Biochemist: The target is a DUF1488 domain-containing protein from an unclassified Variovorax, possibly just one domain of it: MSKVEMTGMQASPDGVQFTASTDGAQGLFLVPIDILSDLACSSMDFDDEMIESFTSHANLIAKAVAITVAENGMPAPGERVELPRSGFPNLD

The starting design is an 84-residue minibinder: NKINTRAVRRLPSPSEKRREIREQRRVIREKRRYHRALLRELRAMRASGGFDPERVEKYIRRVRQNLAWLDRTEAKLDAIAAAL

Predicted structure:
């Protein structure tokens, strides 16, 4: 059983960038802004709204990280991987 | 105010769906107006040359993405309304 720990959330124009750790490995990820908007059911007018959407739905984001890592492995050093919409099956 | 097209689909009757669609369209119009005004302001700031261009472009990009999200969400509401 793998736990995904997420740290270093930073708002950017593209979404929320963060570090995720699982099984002793870590990588850099992005939740795209349109995913954050769908999760929050609102446009992302301000940075704090993006962070709030992230933290309010952290369990779903962690599941998307786990799916992505299982399919593609952890991002390489220096690489940022955008979480795919397929990692969020409940969003339609 | 929330824009939740999934919740609209779950409502039990066409009359409840129509009422909720009207409300969500109102919110979309308000947010679109806000973002269009902000985009005009950001473009003026870019043209003035008195602001950090990387920061101004960052916010223009976000506003464009928000406008695109509003358009896509309105299209989902339109599809639900057309099926009623």
């Amino acid at each position: 059983m793998s736990k995904v720990e997420m740290t270093g959330m930073q708002a950017s124009p593209d979404g929320v960038q963060f570090t995720a750790s699982t099984d002793g490995a870590q990588g850099l990820f992005l939740v795209p802004i349109d995913i954050l908007s769908d999760l929050a059911c609102s446009s992302m007018d301000f940075d704090d709204e993006m962070i709030e959407s992230f933290t309010s739905h952290a369990n779903l984001i962690a599941k998307a990280v786990a799916i992505t890592v299982a399919e593609n492995g952890m991002p390489a050093p220096g690489e940022r991987v955008e979480l795919p919409r397929s990692g969020f099956p409940n969003l339609d | 105010n929330k824009i939740n097209t999934r919740a609209v689909r779950r409502l039990p009757s066409p009359s409840e769906k129509r009422r909720e669609i009207r409300e969500q369209r109102r919110v979309i119009r308000e947010k679109r107006r806000y973002h269009r005004a902000l985009l005009r302001e950001l473009r003026a700031m870019r043209a003035s040359g008195g602001f950090d261009p990387e920061r101004v472009e960052k916010y223009i990009r976000r506003v464009r993405q928000n406008l695109a999200w509003l358009d896509r969400t309105e299209a989902k509401l339109d599809a639900i309304a057309a099926a009623l």

Where do they meet?

Structural biologist: Mainly along the target's loop from Cys41 to Phe46, with Ile33, Asp34, Asp38 and Asp47 nearby and Pro13 on another loop. The binder brings its N-terminal loop and helices 2 and 3 to this acidic surface. Every structure and binding effect we discuss is computed, not measured. Each step is compared with the baseline, the best design so far.

Biochemist: The binder's Arg6, in helix 1, only grazes the target, while its His35, in helix 2, packs against and hydrogen-bonds to target Asp45. If we make R6H+H35K, do we lose affinity?

Structural biologist: Yes, predicted affinity falls. His6 hydrogen-bonds to the target's Leu91 backbone and Lys35 forms a salt bridge with Asp45, but the binder's Lys31 and Tyr34 lose their hold on that aspartate. Lys35 may crowd them out, though either mutation could be responsible.

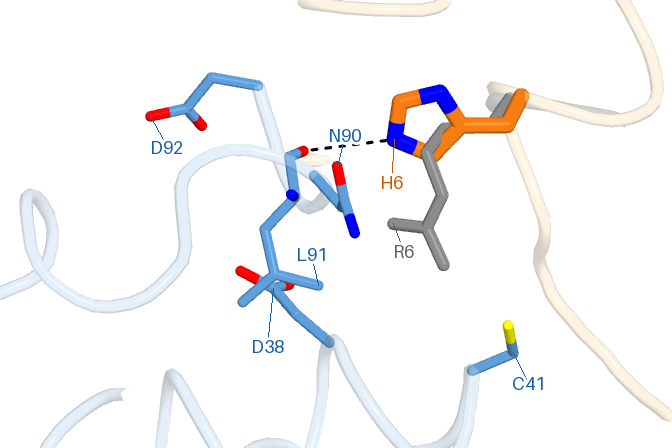
R6H near target Asp38, Cys41 and Leu91, with the old side chain gray, the new one orange and target residues blue. Each close-up shows one of several predicted models, with close polar atoms joined by dashes; a bond that most other predictions lack is treated as absent in the text.

Biochemist: Gln65, in the binder's helix 3, packs against target Ile33. Does Q65F sacrifice binding strength?

Structural biologist: No, predicted strength is preserved. The ring keeps Ile33 and also reaches target Pro13 and Asp14, but that wider contact brings no clear gain, so the baseline stays.

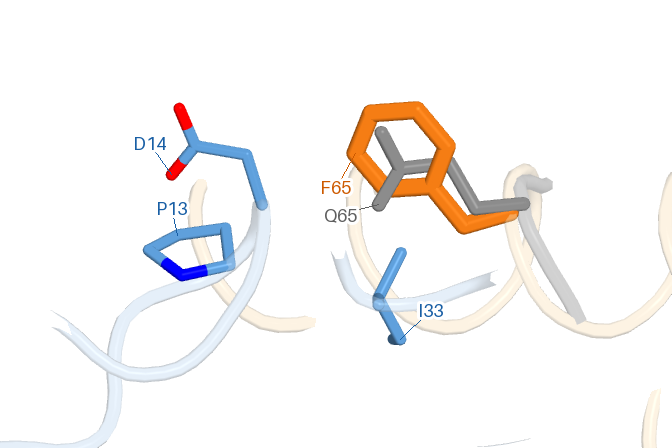
Q65F with target Pro13, Asp14 and Ile33.

Biochemist: Take that same glutamine against Ile33. Is the Q65Y variant worth synthesizing if my goal is tighter binding?

Structural biologist: No, it is predicted to bind far worse. Tyr65 packs only on Ile33, and the binder's Arg72 loses its salt bridge to target Asp34. Since phenylalanine is tolerated, the added hydroxyl may be hard to accommodate.

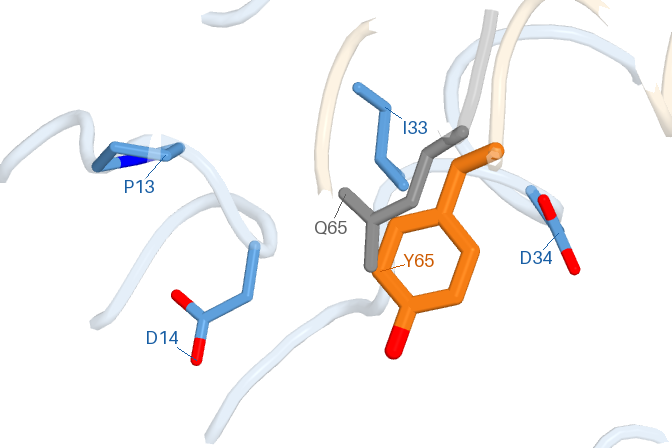
Q65Y with target Pro13, Asp14, Ile33 and Asp34.

Biochemist: The binder's His35 holds target Asp45, and Lys58, in its helix 3, rests on target Pro13. If you tried H35N+K58P, what outcome would you anticipate?

Structural biologist: A predicted improvement, and this becomes the baseline. Asn35 keeps the hydrogen bond and Pro58 keeps the packing. The binder's Tyr34 now reaches target Phe46 and its Leu70 meets Ser43, although its Arg61 and Arg72 lose their salt bridges. The smaller side chains may let the helices settle closer, but neither mutation can be credited alone.

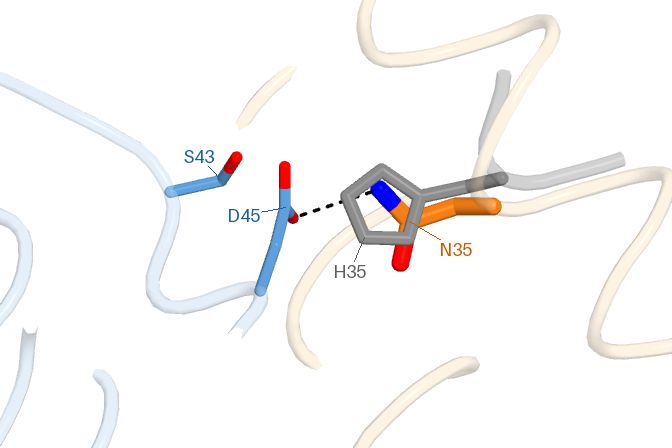
H35N with target Ser43 and Asp45.

Biochemist: Arg62, in the binder's helix 3, packs on target Pro13 and Ile33 and forms a salt bridge with Asp47. If we make R62F, do we lose affinity?

Structural biologist: Yes, predicted affinity falls sharply. Phe62 keeps the packing and adds target Met44, Asp45 and Met50, but it cannot pair with Asp47. Extra nonpolar contact apparently cannot replace arginine's charged tip among these acidic residues.

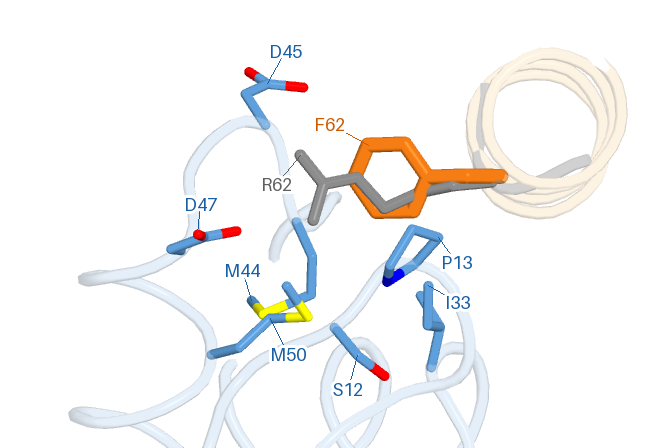
R62F with target Pro13, Ile33, Met44, Asp47 and Met50.

Biochemist: The binder's Gln65 sits on target Ile33. A turn later, Trp69 lies across target Ser37, Cys41, Ser42 and Ser43 and hydrogen-bonds to Asp38. Does Q65L+W69T sacrifice binding strength?

Structural biologist: Yes, predicted strength drops steeply, and no reliable binding arrangement emerges. I suspect threonine is too small to cover the tryptophan's patch, but the leucine could contribute.

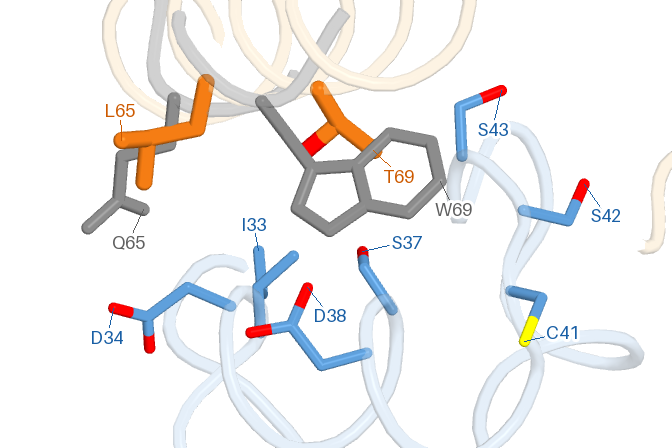
Q65L+W69T with target Ile33, Ser37, Asp38, Cys41 and Ser43.

Biochemist: Asn66, also in the binder's helix 3, packs on target Ser43 and hydrogen-bonds to the Met44 backbone. Is N66F worth synthesizing for tighter binding?

Structural biologist: No, its predicted binding is much worse, with no dependable placement on the target. Phenylalanine cannot make that hydrogen bond and is probably too bulky so close to the loop.

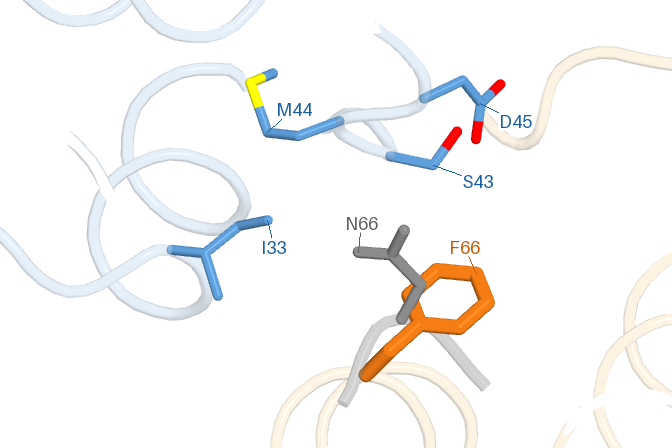
N66F with target Ile33, Ser43, Met44 and Asp45.

Biochemist: Back to the binder's Trp69, spanning target Ser37 to Ser43 and bonded to Asp38. What would you anticipate from W69N alone?

Structural biologist: A large predicted decline, again without a convincing complex. Asparagine can donate a hydrogen bond but, like threonine, lacks the indole's reach and broad face. That suggests the large ring anchors the binder.

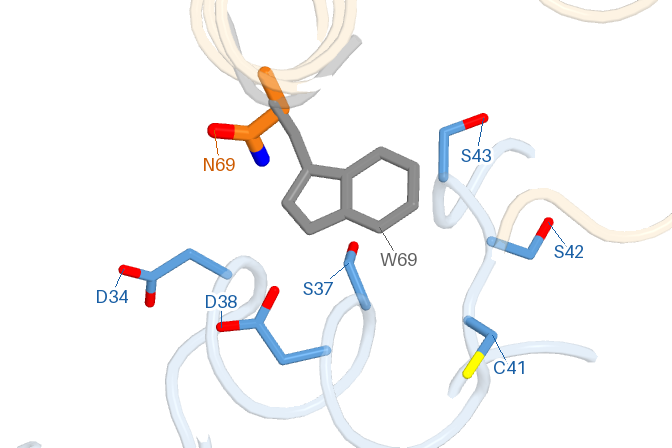
W69N laid onto the earlier design's pose, with target Ser37, Asp38, Cys41, Ser42 and Ser43.

Biochemist: In the current baseline, the binder's Arg6 hydrogen-bonds to the backbone of target Asn90. If we make R6K, do we lose affinity?

Structural biologist: No, we are predicted to gain it, and R6K joins the baseline. Lys6 only brushes the target's C-terminal Asn90, Leu91 and Asp92. The binder's Arg72 regains its salt bridge with Asp34, while its Gln65 eases off Ile33. Releasing the target's tail may help the rest seat itself, but the contacts give no clear explanation.

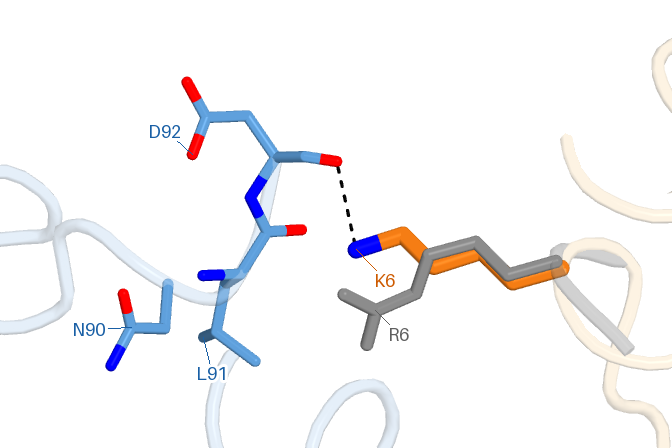
R6K with target Asn90, Leu91 and Asp92.

Biochemist: Asn4, in the binder's N-terminal loop, packs on target Cys41, and Tyr59, in helix 3, packs on target Pro13. Does N4F+Y59H sacrifice binding strength?

Structural biologist: Yes, the predicted strength is lower. Both replacements keep their partners, and the binder's Lys31 gains a hydrogen bond to Ser43. Histidine may cover the proline less well, but the contacts don't show which mutation hurts.

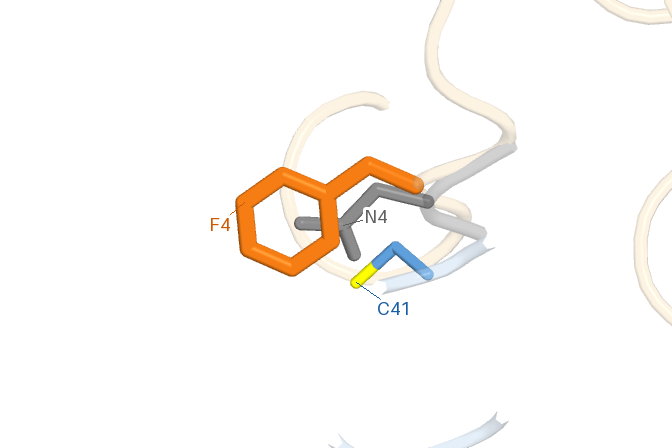
N4F with target Cys41.

Biochemist: The binder's Lys2 also packs on target Cys41, whereas Ala81, late in helix 3, has no lasting target contact. Is K2Q+A81E worth synthesizing?

Structural biologist: No, it is predicted to bind worse. Gln2 trades that packing for a hydrogen bond to the target's Ala40 backbone, and Glu81 stays clear of the interface. Both mutations make the binder less positive, which may be unhelpful against an acidic target.

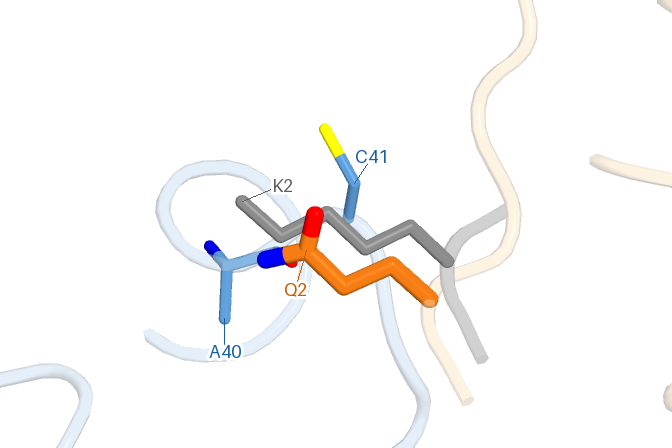
K2Q with target Ala40 and Cys41.

Biochemist: The binder's Asn35 hydrogen-bonds to target Asp45, and its Arg62 links Pro13, Ile33 and Asp47. What would you anticipate from N35D+R62K?

Structural biologist: A steep predicted decline, with no trustworthy docked position. Asp35 would put a negative charge beside the target's Asp45, and lysine keeps arginine's charge without its reach or flat guanidinium group. Either could be enough.

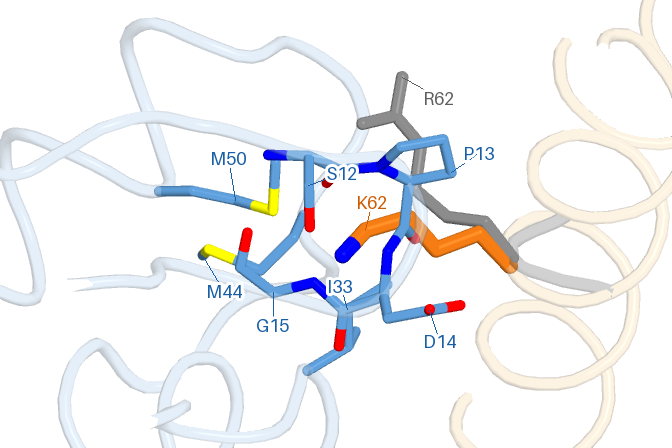
R62K laid onto the earlier design's pose, with target Pro13, Ile33, Met44 and Met50.

Biochemist: The binder's Tyr59 and Arg62 share target Pro13, with the arginine also holding Ile33 and Asp47. If we make Y59F+R62Q, do we lose affinity?

Structural biologist: Yes, predicted affinity falls a long way, and the binder finds no convincing position. Glutamine is shorter and cannot form the salt bridge. That fits the other replacements of Arg62, although removing the tyrosine's hydroxyl may matter too.

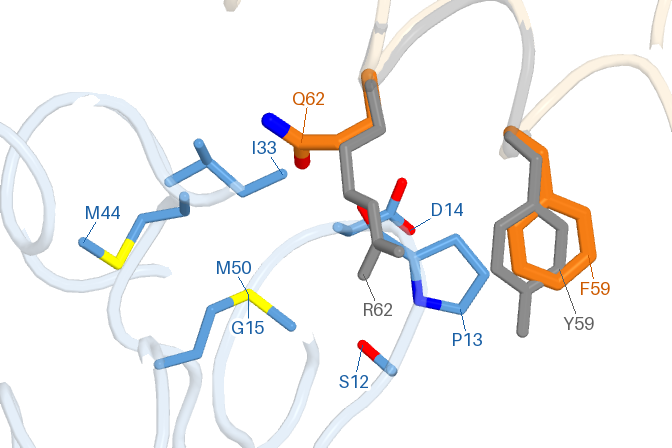
Y59F+R62Q laid onto the earlier design's pose, with target Pro13, Asp14, Ile33 and Met50.

Biochemist: The binder's Gln65 now only skims target Ile33 and Asp34. Does Q65I sacrifice binding strength?

Structural biologist: No, predicted strength is about the same, so the baseline stays. Ile65 packs on Ile33, a natural nonpolar pairing, but the binder's Arg72 loses Asp34. The two effects may cancel.

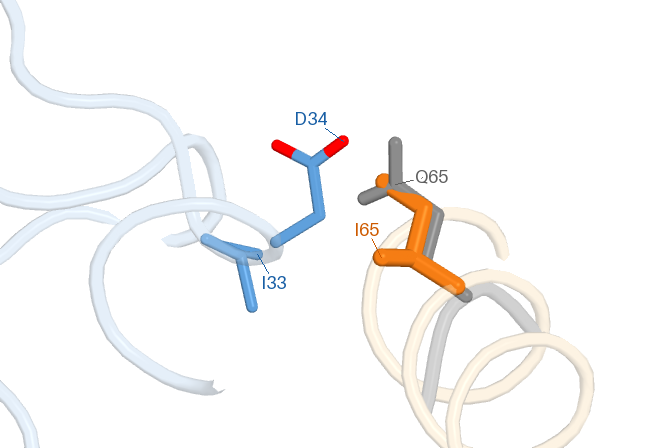
Q65I with target Ile33 and Asp34.

Biochemist: Tyr34, in the binder's helix 2, packs on target Asp45 and Phe46. Is Y34W worth synthesizing for tighter binding?

Structural biologist: No, it is predicted to bind far worse. Trp34 keeps both partners, and the binder's Arg62 gains hydrogen bonds to the target loop's backbone, yet its Lys2 and Asn4 come off Cys41. The larger ring may tilt the binder, loosening its N-terminal grip.

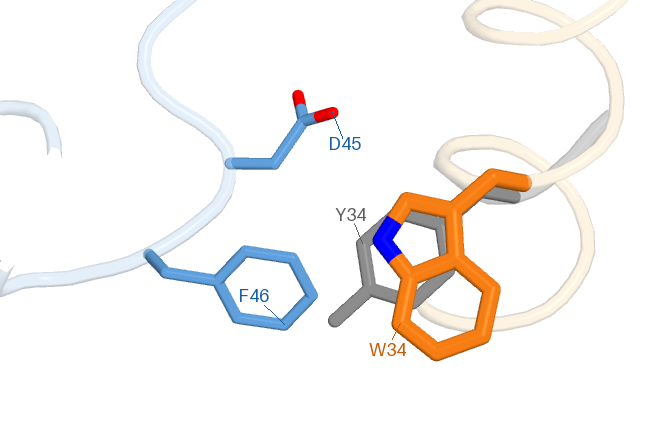
Y34W with target Asp45 and Phe46.

Biochemist: Return to the binder's Lys2, against target Cys41. What would you anticipate from K2Q by itself?

Structural biologist: A predicted decline, so this mutation needs no help from A81E to do harm. Gln2 again bonds to the Ala40 backbone in place of packing on Cys41. Lysine's charge or its long aliphatic stem seems to be worth more here.

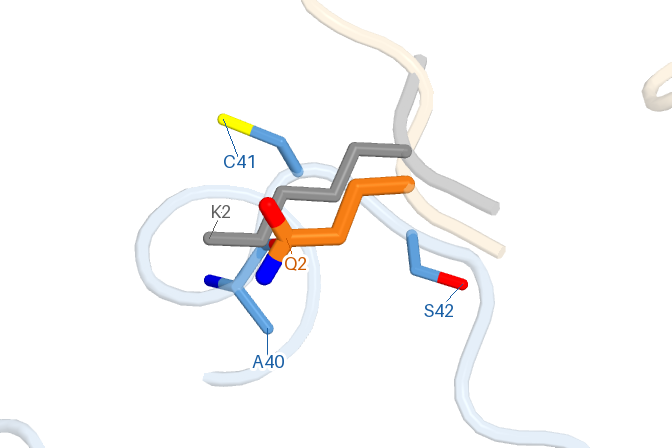
K2Q with target Ala40, Cys41 and Ser42.

Biochemist: The binder's Asn4 touches target Cys41, and its Pro58 touches target Pro13. If we make N4D+P58Q, do we lose affinity?

Structural biologist: No, predicted affinity is kept, though not improved, so neither mutation is carried forward. Both contacts persist, and the binder's Arg55 joins in on Pro13 while its Arg72 loses Asp34. Proline does not seem essential at position 58, unless the two mutations offset each other.

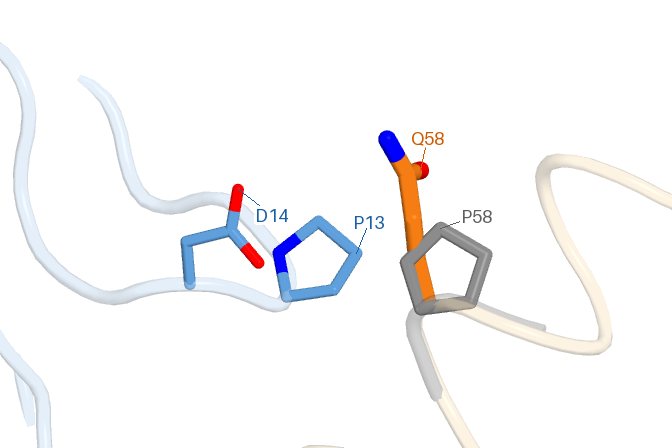
P58Q with target Pro13 and Asp14.

Biochemist: The binder's Asn66 sits against target Ser43, bonded to the Met44 backbone. Does N66H sacrifice binding strength?

Structural biologist: Yes, predicted strength drops greatly, and no well-defined complex forms. Histidine can donate a hydrogen bond, yet it fares badly just as phenylalanine does. The spot probably needs the size and geometry of asparagine's small amide.

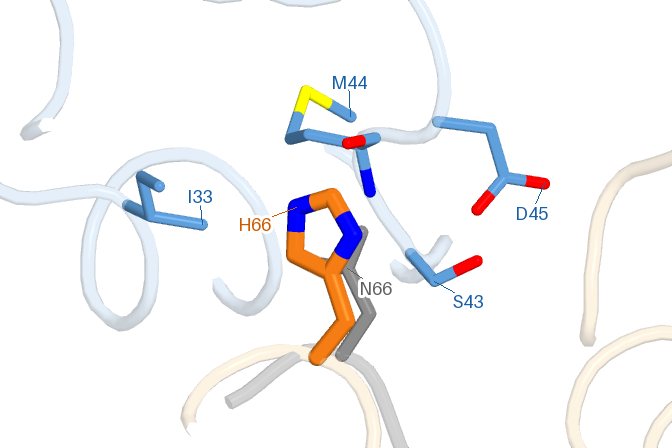
N66H with target Ile33, Ser43, Met44 and Asp45.

Biochemist: Which design comes out best overall?

Structural biologist: The one carrying R6K+H35N+K58P. It is predicted to bind far better than the start, with a confidently modelled interface: NKINTKAVRRLPSPSEKRREIREQRRVIREKRRYNRALLRELRAMRASGGFDPERVEPYIRRVRQNLAWLDRTEAKLDAIAAAL

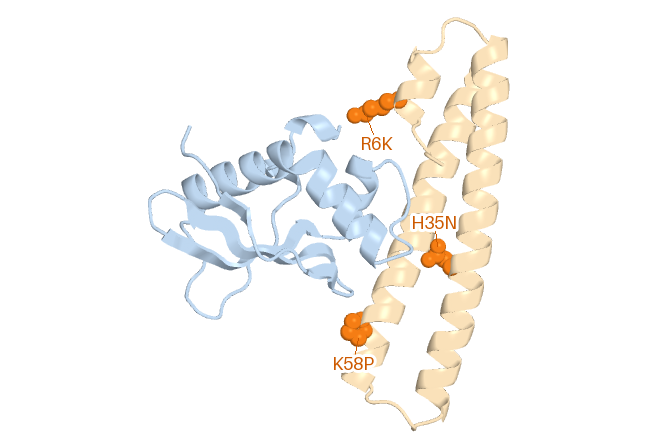
The whole final complex, with the target pale blue, the binder pale orange and the side chains that differ from the start as orange spheres.

Biochemist: So what does this target want from a binder?

Structural biologist: The predictions favor a core of three residues on the binder's helix 3. Position 62 wants arginine, packing on target Pro13 and Ile33 while pairing with Asp47. Position 66 wants a small amide for the Met44 backbone, and position 69 wants tryptophan's broad ring over Ser37 and Cys41 to Ser43, bonded to Asp38.

Around that core, they favor the binder's Lys31, Tyr34 and a neutral Asn35 gathered at target Asp45, with its Pro58 and Tyr59 on Pro13. The binder's N-terminal loop holds Cys41 through Lys2, Asn4 and the Ile3 backbone. Lysine is preferred to arginine at binder position 6, while position 65 accepts glutamine, phenylalanine or isoleucine.

They argue against rings at binder position 66, small residues at 69, replacing Arg62, tryptophan at 34, tyrosine at 65 and glutamine at 2. Added contacts are no guarantee of better predicted binding, especially when they displace existing ones.